# Minibinder mutations against an ArsR/SmtB family transcription factor

The binder covered a largely helical surface of its target, where leucine, methionine and aromatic side chains formed a hydrophobic patch bordered by charged residues. The target was an ArsR/SmtB family transcription factor from Ligilactobacillus sp. DJ3G5/DJ4M19, or possibly one domain of it. All structures and binding effects here were computed rather than measured, and may be mistaken.

Target sequence: MGDPLRLRILRVLNEQPQTTQTLASSLGCAESTVSRDLQLLRESGMVVPHRQGKFVFYQVTDKLTALIPRFFDYLDENDD

Starting design (86 residues): SSFKEFFEALAKEYGISPKKLDRGYKKMLRLIERMVKRGKSPEYKKMYKKLKKSGSSADLFKMLIENPEVLDDVKEEEKREKKKKR

Predicted complex (target, then binder):
């Protein structure tokens, strides 16, 4: 795959919140690899954990969800 | 894989060419410099110094995640720039 793992994680989370285990299964990689990248995403403000029962789910932050279209749409508005 | 590689892949998925990304970054950096020169705030001076020294569009995007109001200020500064040149 040509795409970075963190982008692949964000795509899955954009569809619905996931645990580390379901992400690893969905992406076909080790939980430790996903956990490492999830921590990097959390530290940069892109995902947050949310406790639901006995499981911890990760979801994309509202900050990132709001920023992406605003940022890239502004770039598209620039003169070509 | 670095944050830069992730950001460039994200931009590509959103349909933004590397050329447009570079052009947009340079424009935003120029507008931030304009805000610094007219004394907008100490936060913008710190941001500009950091980006000028070793920053890229990926670094600016990362800063915008934490400070999304900066994009609004950039848009406003662009409007001010266009008014003066007309």
């Amino acid at each position: 795959m040509g795409d970075p793992l963190r982008l692949r994680i964000l795509r899955v989370l954009n569809e619905q919140p996931q645990t580390t285990q379901t992400l690893a299964s969905s992406l076909g990689c080790a939980e430790s690899t996903v956990s490492r990248d999830l921590q990097l995403l959390r530290e940069s403000g892109m995902v947050v954990p949310h406790r639901q029962g006995k499981f911890v789910f990760y979801q994309v932050t509202d900050k990132l969800t709001a920023l992406i279209p605003r940022f890239f749409d502004y770039l598209d508005e620039n003169d070509d | 894989s670095s944050f830069k590689e992730f950001f460039e892949a994200l931009a590509k998925e959103y349909g933004i060419s590397p050329k447009k990304l570079d052009r947009g970054y340079k424009k935003m950096l120029r507008l931030i410099e304009r805000m610094v020169k007219r004394g907008k705030s100490p936060e913008y001076k710190k941001m500009y110094k950091k980006l000028k020294k070793s920053g890229s569009s990926a670094d600016l995007f990362k800063m915008l995640i934490e400070n999304p109001e900066v994009l609004d200020d950039v848009k406003e500064e662009e409007k001010r720039e266009k008014k003066k040149k007309r």

Binder helix 1 reached from the target's N-terminal region to target F72. Helix 4 lay against target M46, L64 and L67, while helices 2 and 5 met at target Y74. Each candidate was made from the current lead, the best binder so far, and compared with it.

## 1. E66K

The E66K variant was a keeper, predicted to bind the target better. In helix 4, the glutamate had only grazed target E43 and K63. The lysine hydrogen-bonded to the backbone of target E43 and rested against target S44. Placing a hydrogen-bond donor there, and removing a negative charge near an acidic residue, probably helped. This candidate became the current lead.

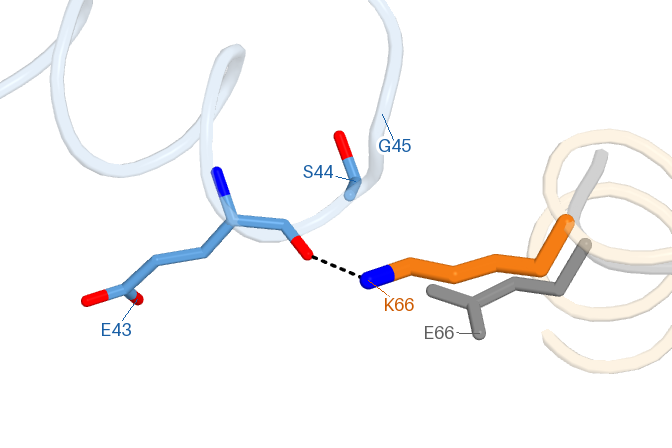
E66K, with the old side chain in gray, the new one in orange, and target E43, S44 and G45 in blue. Only one of the repeated predictions is pictured each time, with dashes for its possible hydrogen bonds; the text follows the consensus of the predictions, so the two can differ.

## 2. L21V/I65V

The predicted affinity conferred by L21V/I65V exceeded that of the current lead. Position 21 in helix 2 only brushed target L75, before and after. In helix 4, V65 kept the isoleucine's contacts with target G45, M46 and L67 but no longer reached target L64. These contacts did not explain the gain, and neither mutation could be credited alone. Both were carried forward.

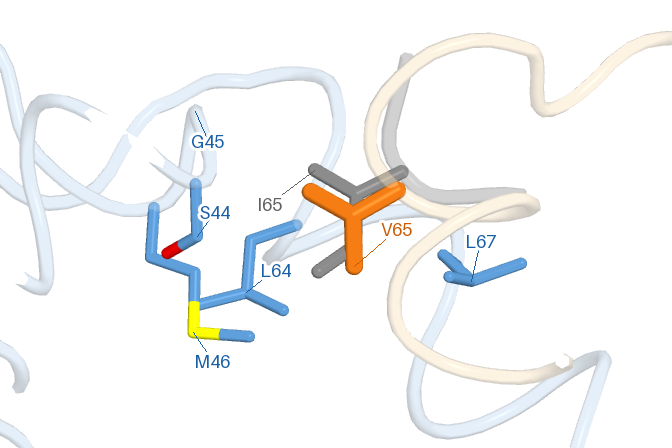
I65V with target S44, G45, M46, L64 and L67.

## 3. L10I

L10I was a loss for modelled binding and was discarded. Both side chains, in helix 1, lay against target F72. Binder Y14 gained contacts with target P69 and D73, while binder I16 lost target L75. Isoleucine branches closer to the backbone and suits helices less well than leucine, which may have unsettled the local packing.

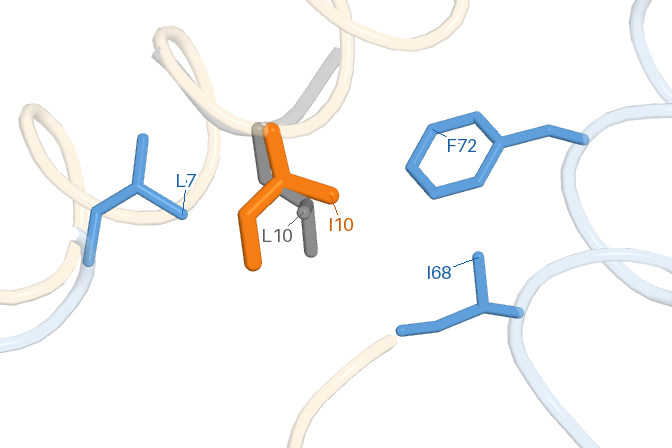
L10I beside target L7, I68 and F72.

## 4. A9S/K75S

With A9S/K75S, the target was expected to be held more weakly, so the lead stood. S9 in helix 1 still met target P4, as alanine had. In helix 5, S75 removed a positive charge near target R70 but gave up most of the lysine's contact with target Y74. Binder E78 also stopped packing against that ring, although binder M28 gained target L75. Poorer cover of the tyrosine was a plausible cause, but the mutations were not tested separately.

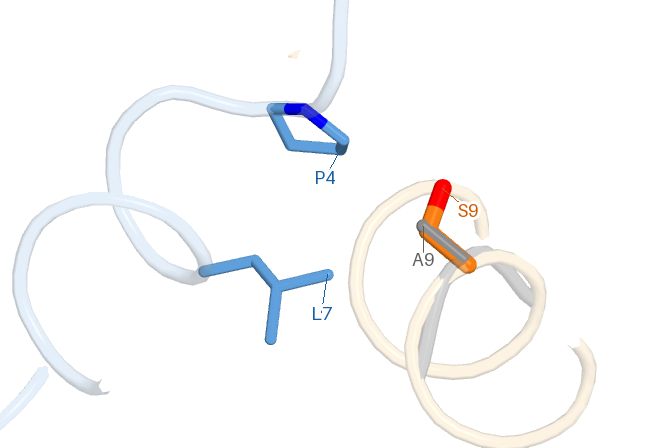
A9S with target P4 and L7.

## 5. K62E

For the K62E variant, the computed interface bound worse. The helix 4 glutamate kept the lysine's contact with target S44 and added a hydrogen bond to it, but binder K66 lost its bond to the backbone of target E43. The new acid may have diverted K66 or been unwelcome near target E43. The mutation was not kept.

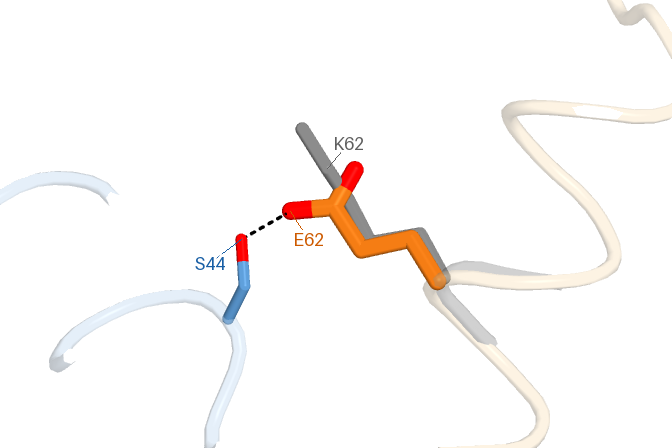
K62E next to target S44.

## 6. F3Y

F3Y left this binder's predicted affinity about unchanged. Near the start of helix 1, either ring leaned on target M46, and the added hydroxyl found no new partner. The current lead retained phenylalanine.

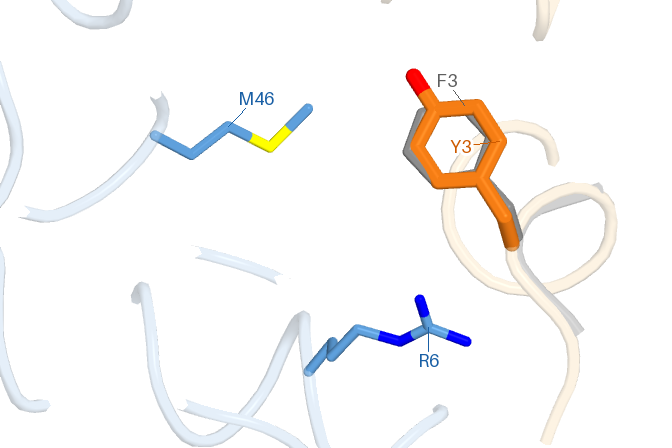
F3Y with target R6 and M46.

## 7. F3Y/K66G

The F3Y/K66G variant was one to drop, predicted to bind worse. Y3 again met target M46. G66 lost the lysine's contacts with target E43 and S44 and its backbone hydrogen bond to target K63. Binder P68 also left target K63, while binder Y14 gained target P69. Since F3Y alone had been neutral, the likely cause was glycine, which has no side chain to offer and tends to loosen helices.

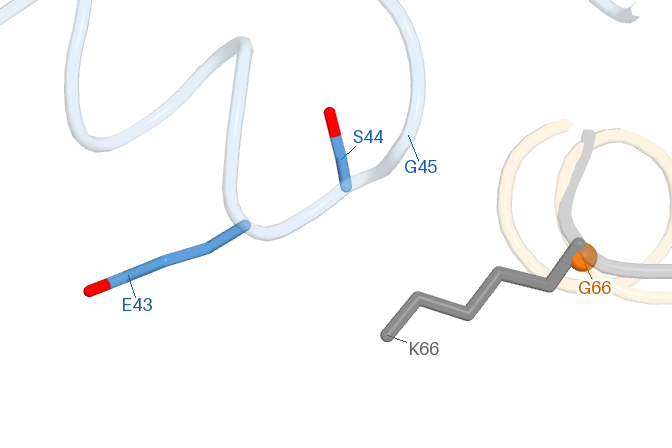
K66G beside target E43, S44 and G45.

## 8. G24W

The computed affinity of G24W trailed far behind that of the current lead. Glycine in helix 2 had scarcely reached target L75, whereas tryptophan pressed against target F71, Y74 and L75. Binder F61 gained target I68, but binder F7 and A11 came off target F72, and binder I16 off target D76. The bulky ring apparently wedged established contacts apart, and it was rejected.

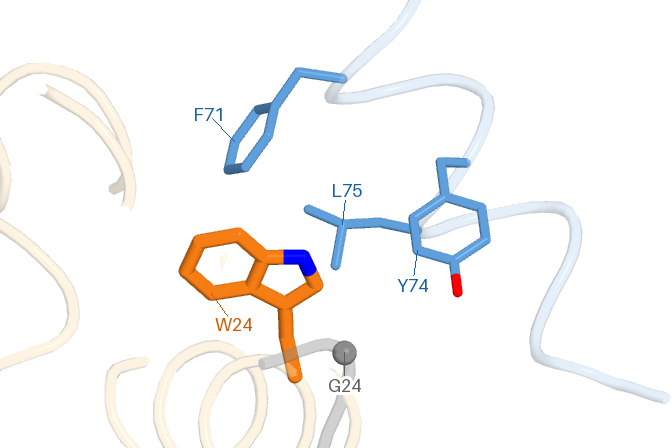
G24W with target F71, Y74 and L75.

## 9. K27N

K27N was essentially binding-neutral in the prediction and was not adopted. In the current lead, this helix 2 lysine made only glancing contact with target Y74, and asparagine formed a hydrogen bond to it. Such a bond may do little more than replace one with water.

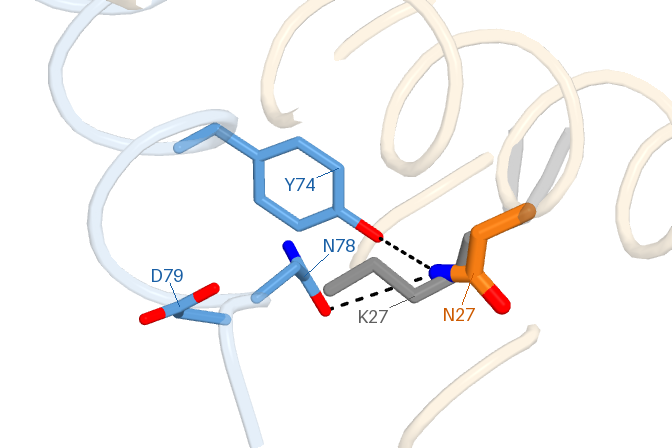
K27N near target Y74, N78 and D79.

## 10. K66R

With K66R, the target was expected to be held about equally tightly. Arginine preserved the hydrogen bonds to target E43 and K63, though not the packing against target S44. Either long, positive side chain seemed able to serve here. Lysine stayed.

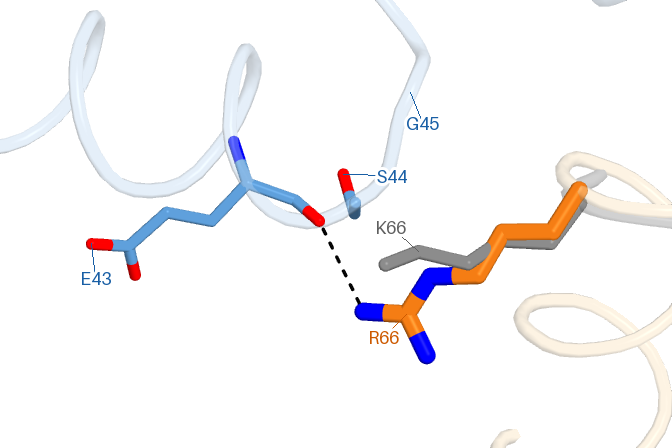
K66R with target E43, S44 and G45.

## 11. F3D

For the F3D variant, the modelled interface bound better. Aspartate exchanged the ring's contact with target M46 for a salt bridge to target R6. Binder S2 added a backbone hydrogen bond to the same arginine, and binder F6 reached target L41. Charge pairing apparently anchored this end of helix 1 better than either aromatic ring had. This candidate became the current lead.

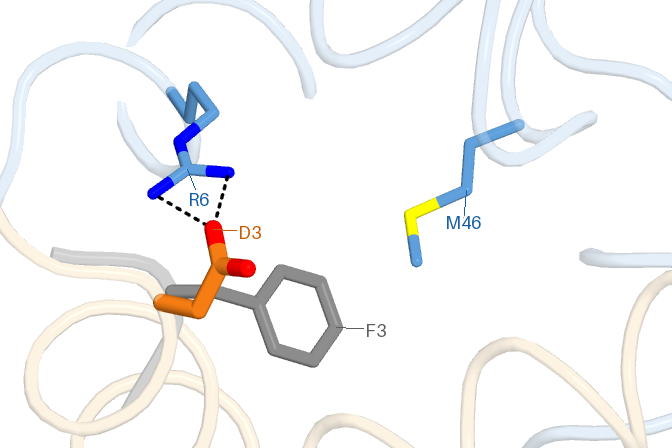
F3D beside target R6 and M46.

## 12. A11G/L31I

A11G/L31I lowered the binder's predicted affinity and was set aside. Without its methyl group, position 11 in helix 1 nearly lost touch with target F72. Position 31 in helix 2 remained at the fringe of target Y74, while binder L71 lost target F71 and binder V74 lost target Y74. Thinner packing around these aromatics probably mattered, though either mutation could have been responsible.

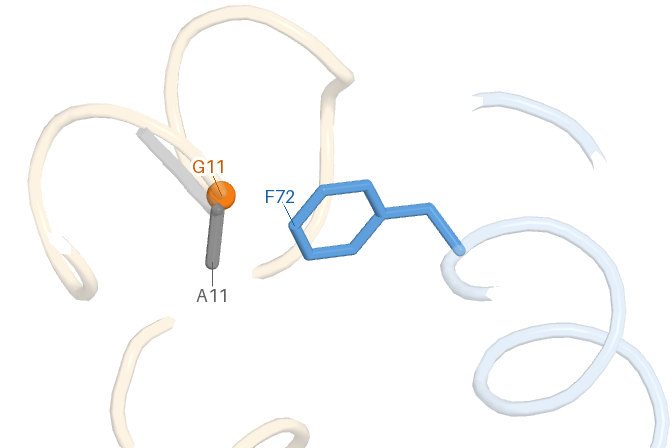
A11G next to target F72.

## 13. V65I

The V65I variant brought no clear predicted gain or loss, so valine remained. Both residues contacted target G45, M46 and L67, although binder K66 lost its bond to target K63 and binder L71 lost target F71. This reversal hinted that L21V had contributed to the gain in candidate 2, but the lead had since changed at position 3.

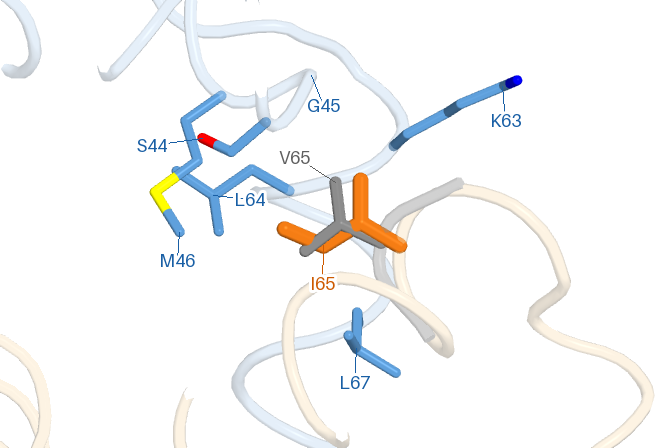
V65I with target S44, G45, M46, K63, L64 and L67.

## 14. E78D

The modelled affinity conferred by E78D roughly equalled that of the current lead, which was retained. The shorter acid in helix 5 kept the hydrogen bond to target Y74 but no longer lay against the ring. Binder L71 also lost that ring, and binder V65 lost target M46. The surviving contacts seemed to suffice.

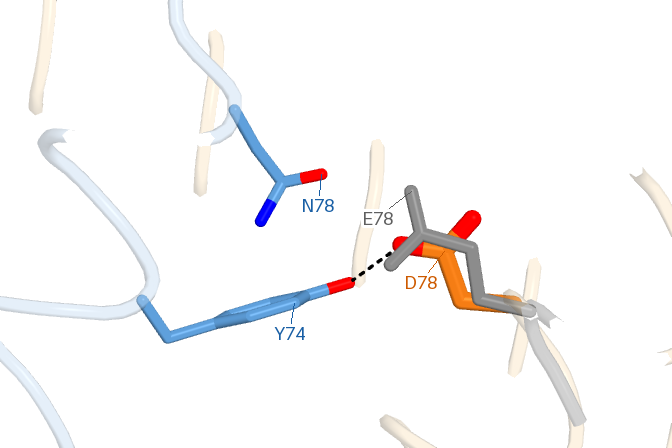
E78D near target Y74 and N78.

## 15. F6D

F6D was a large loss for predicted binding and was discarded. The helix 1 phenylalanine had nestled among target R6, L7, L10, L41 and M46. With aspartate the binder shifted, placing D6 against target L7, R8 and R11, with a salt bridge to the last. Binder D3 and F7 gained target L7, but binder S1 and S2 lost their bonds to target R6. The new ion pair apparently could not make up for vacating a hydrophobic pocket.

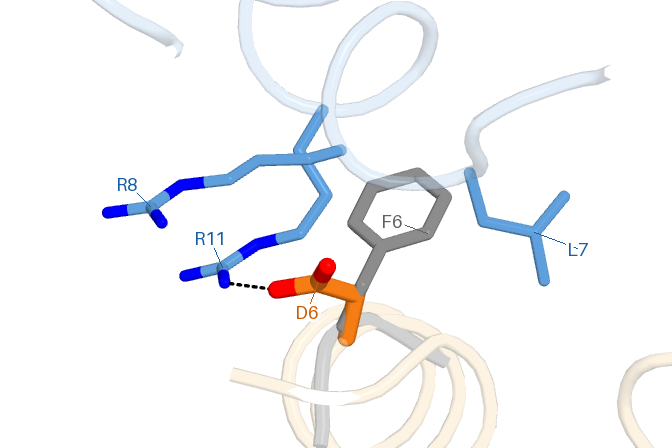
F6D, with the old binder laid onto the new pose, beside target L7, R8 and R11.

## 16. K27F/F61I

With K27F/F61I, the target was expected to be held far more weakly, and the lead stood. K27 had contacted target Y74 and hydrogen-bonded to target N78; F27 instead met target F71, Y74 and L75. In helix 4, F61 had spanned target M46, L64, L67 and F71, whereas I61 reached only target I68. Helix 1 gained some contacts, but binder F7 lost target F71 and F72, and binder L10 lost target F72. The central packing appeared disrupted, by either mutation or both.

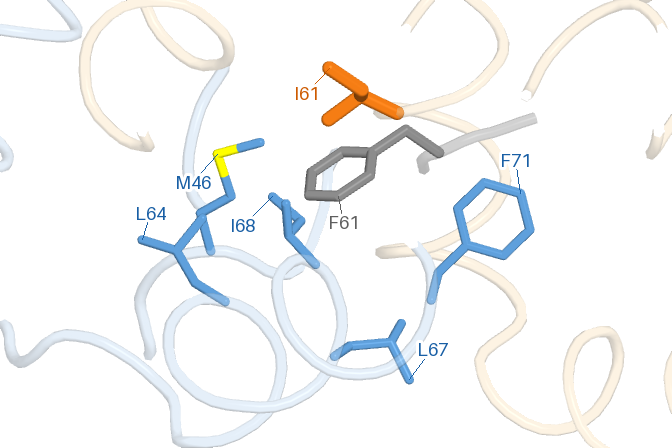
F61I with target M46, L64, L67, I68 and F71.

## The final design

The best design was candidate 11, carrying F3D/L21V/I65V/E66K. It was predicted to bind far better than the start, and its interface was modelled with confidence.

Final sequence: SSDKEFFEALAKEYGISPKKVDRGYKKMLRLIERMVKRGKSPEYKKMYKKLKKSGSSADLFKMLVKNPEVLDDVKEEEKREKKKKR

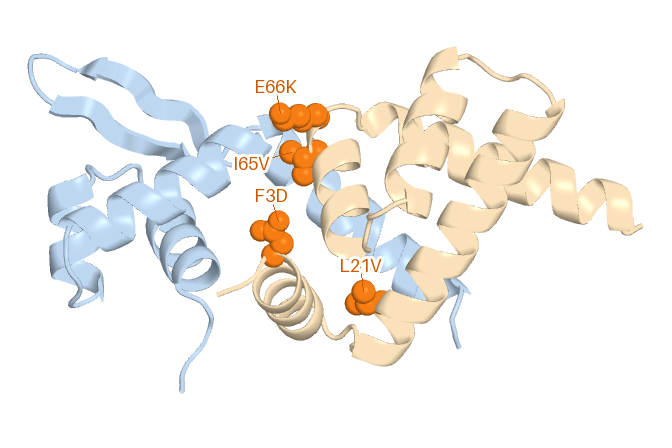
The whole final complex, with the target in pale blue, the binder in pale orange, and side chains that differ from the start as orange spheres.

## What this target wants from a binder

The predictions favored a closely fitted hydrophobic center. Binder F6 filled the pocket by target L7, L10 and M46. Binder F7, L10 and A11 covered target F72, while binder F61, L64 and a valine or isoleucine at 65 lay around target L67. Binder M28, L71, V74 and K75 enclosed target Y74.

At the rim, they favored aspartate at binder position 3, facing target R6, and lysine or arginine at 66, facing the backbone of target E43. Binder E13, K20 and D72 supplied further salt bridges, although these were never varied. Binder position 27 accepted lysine or asparagine, and 78 either acid.

The predictions argued most strongly against aspartate at binder position 6, tryptophan at 24 and the K27F/F61I pair. They also disfavored acids at 62 or 66, glycine at 66, isoleucine at 10, and paired mutations that thinned the cover of target F72 or Y74. New contacts tended to help only when the established central packing survived.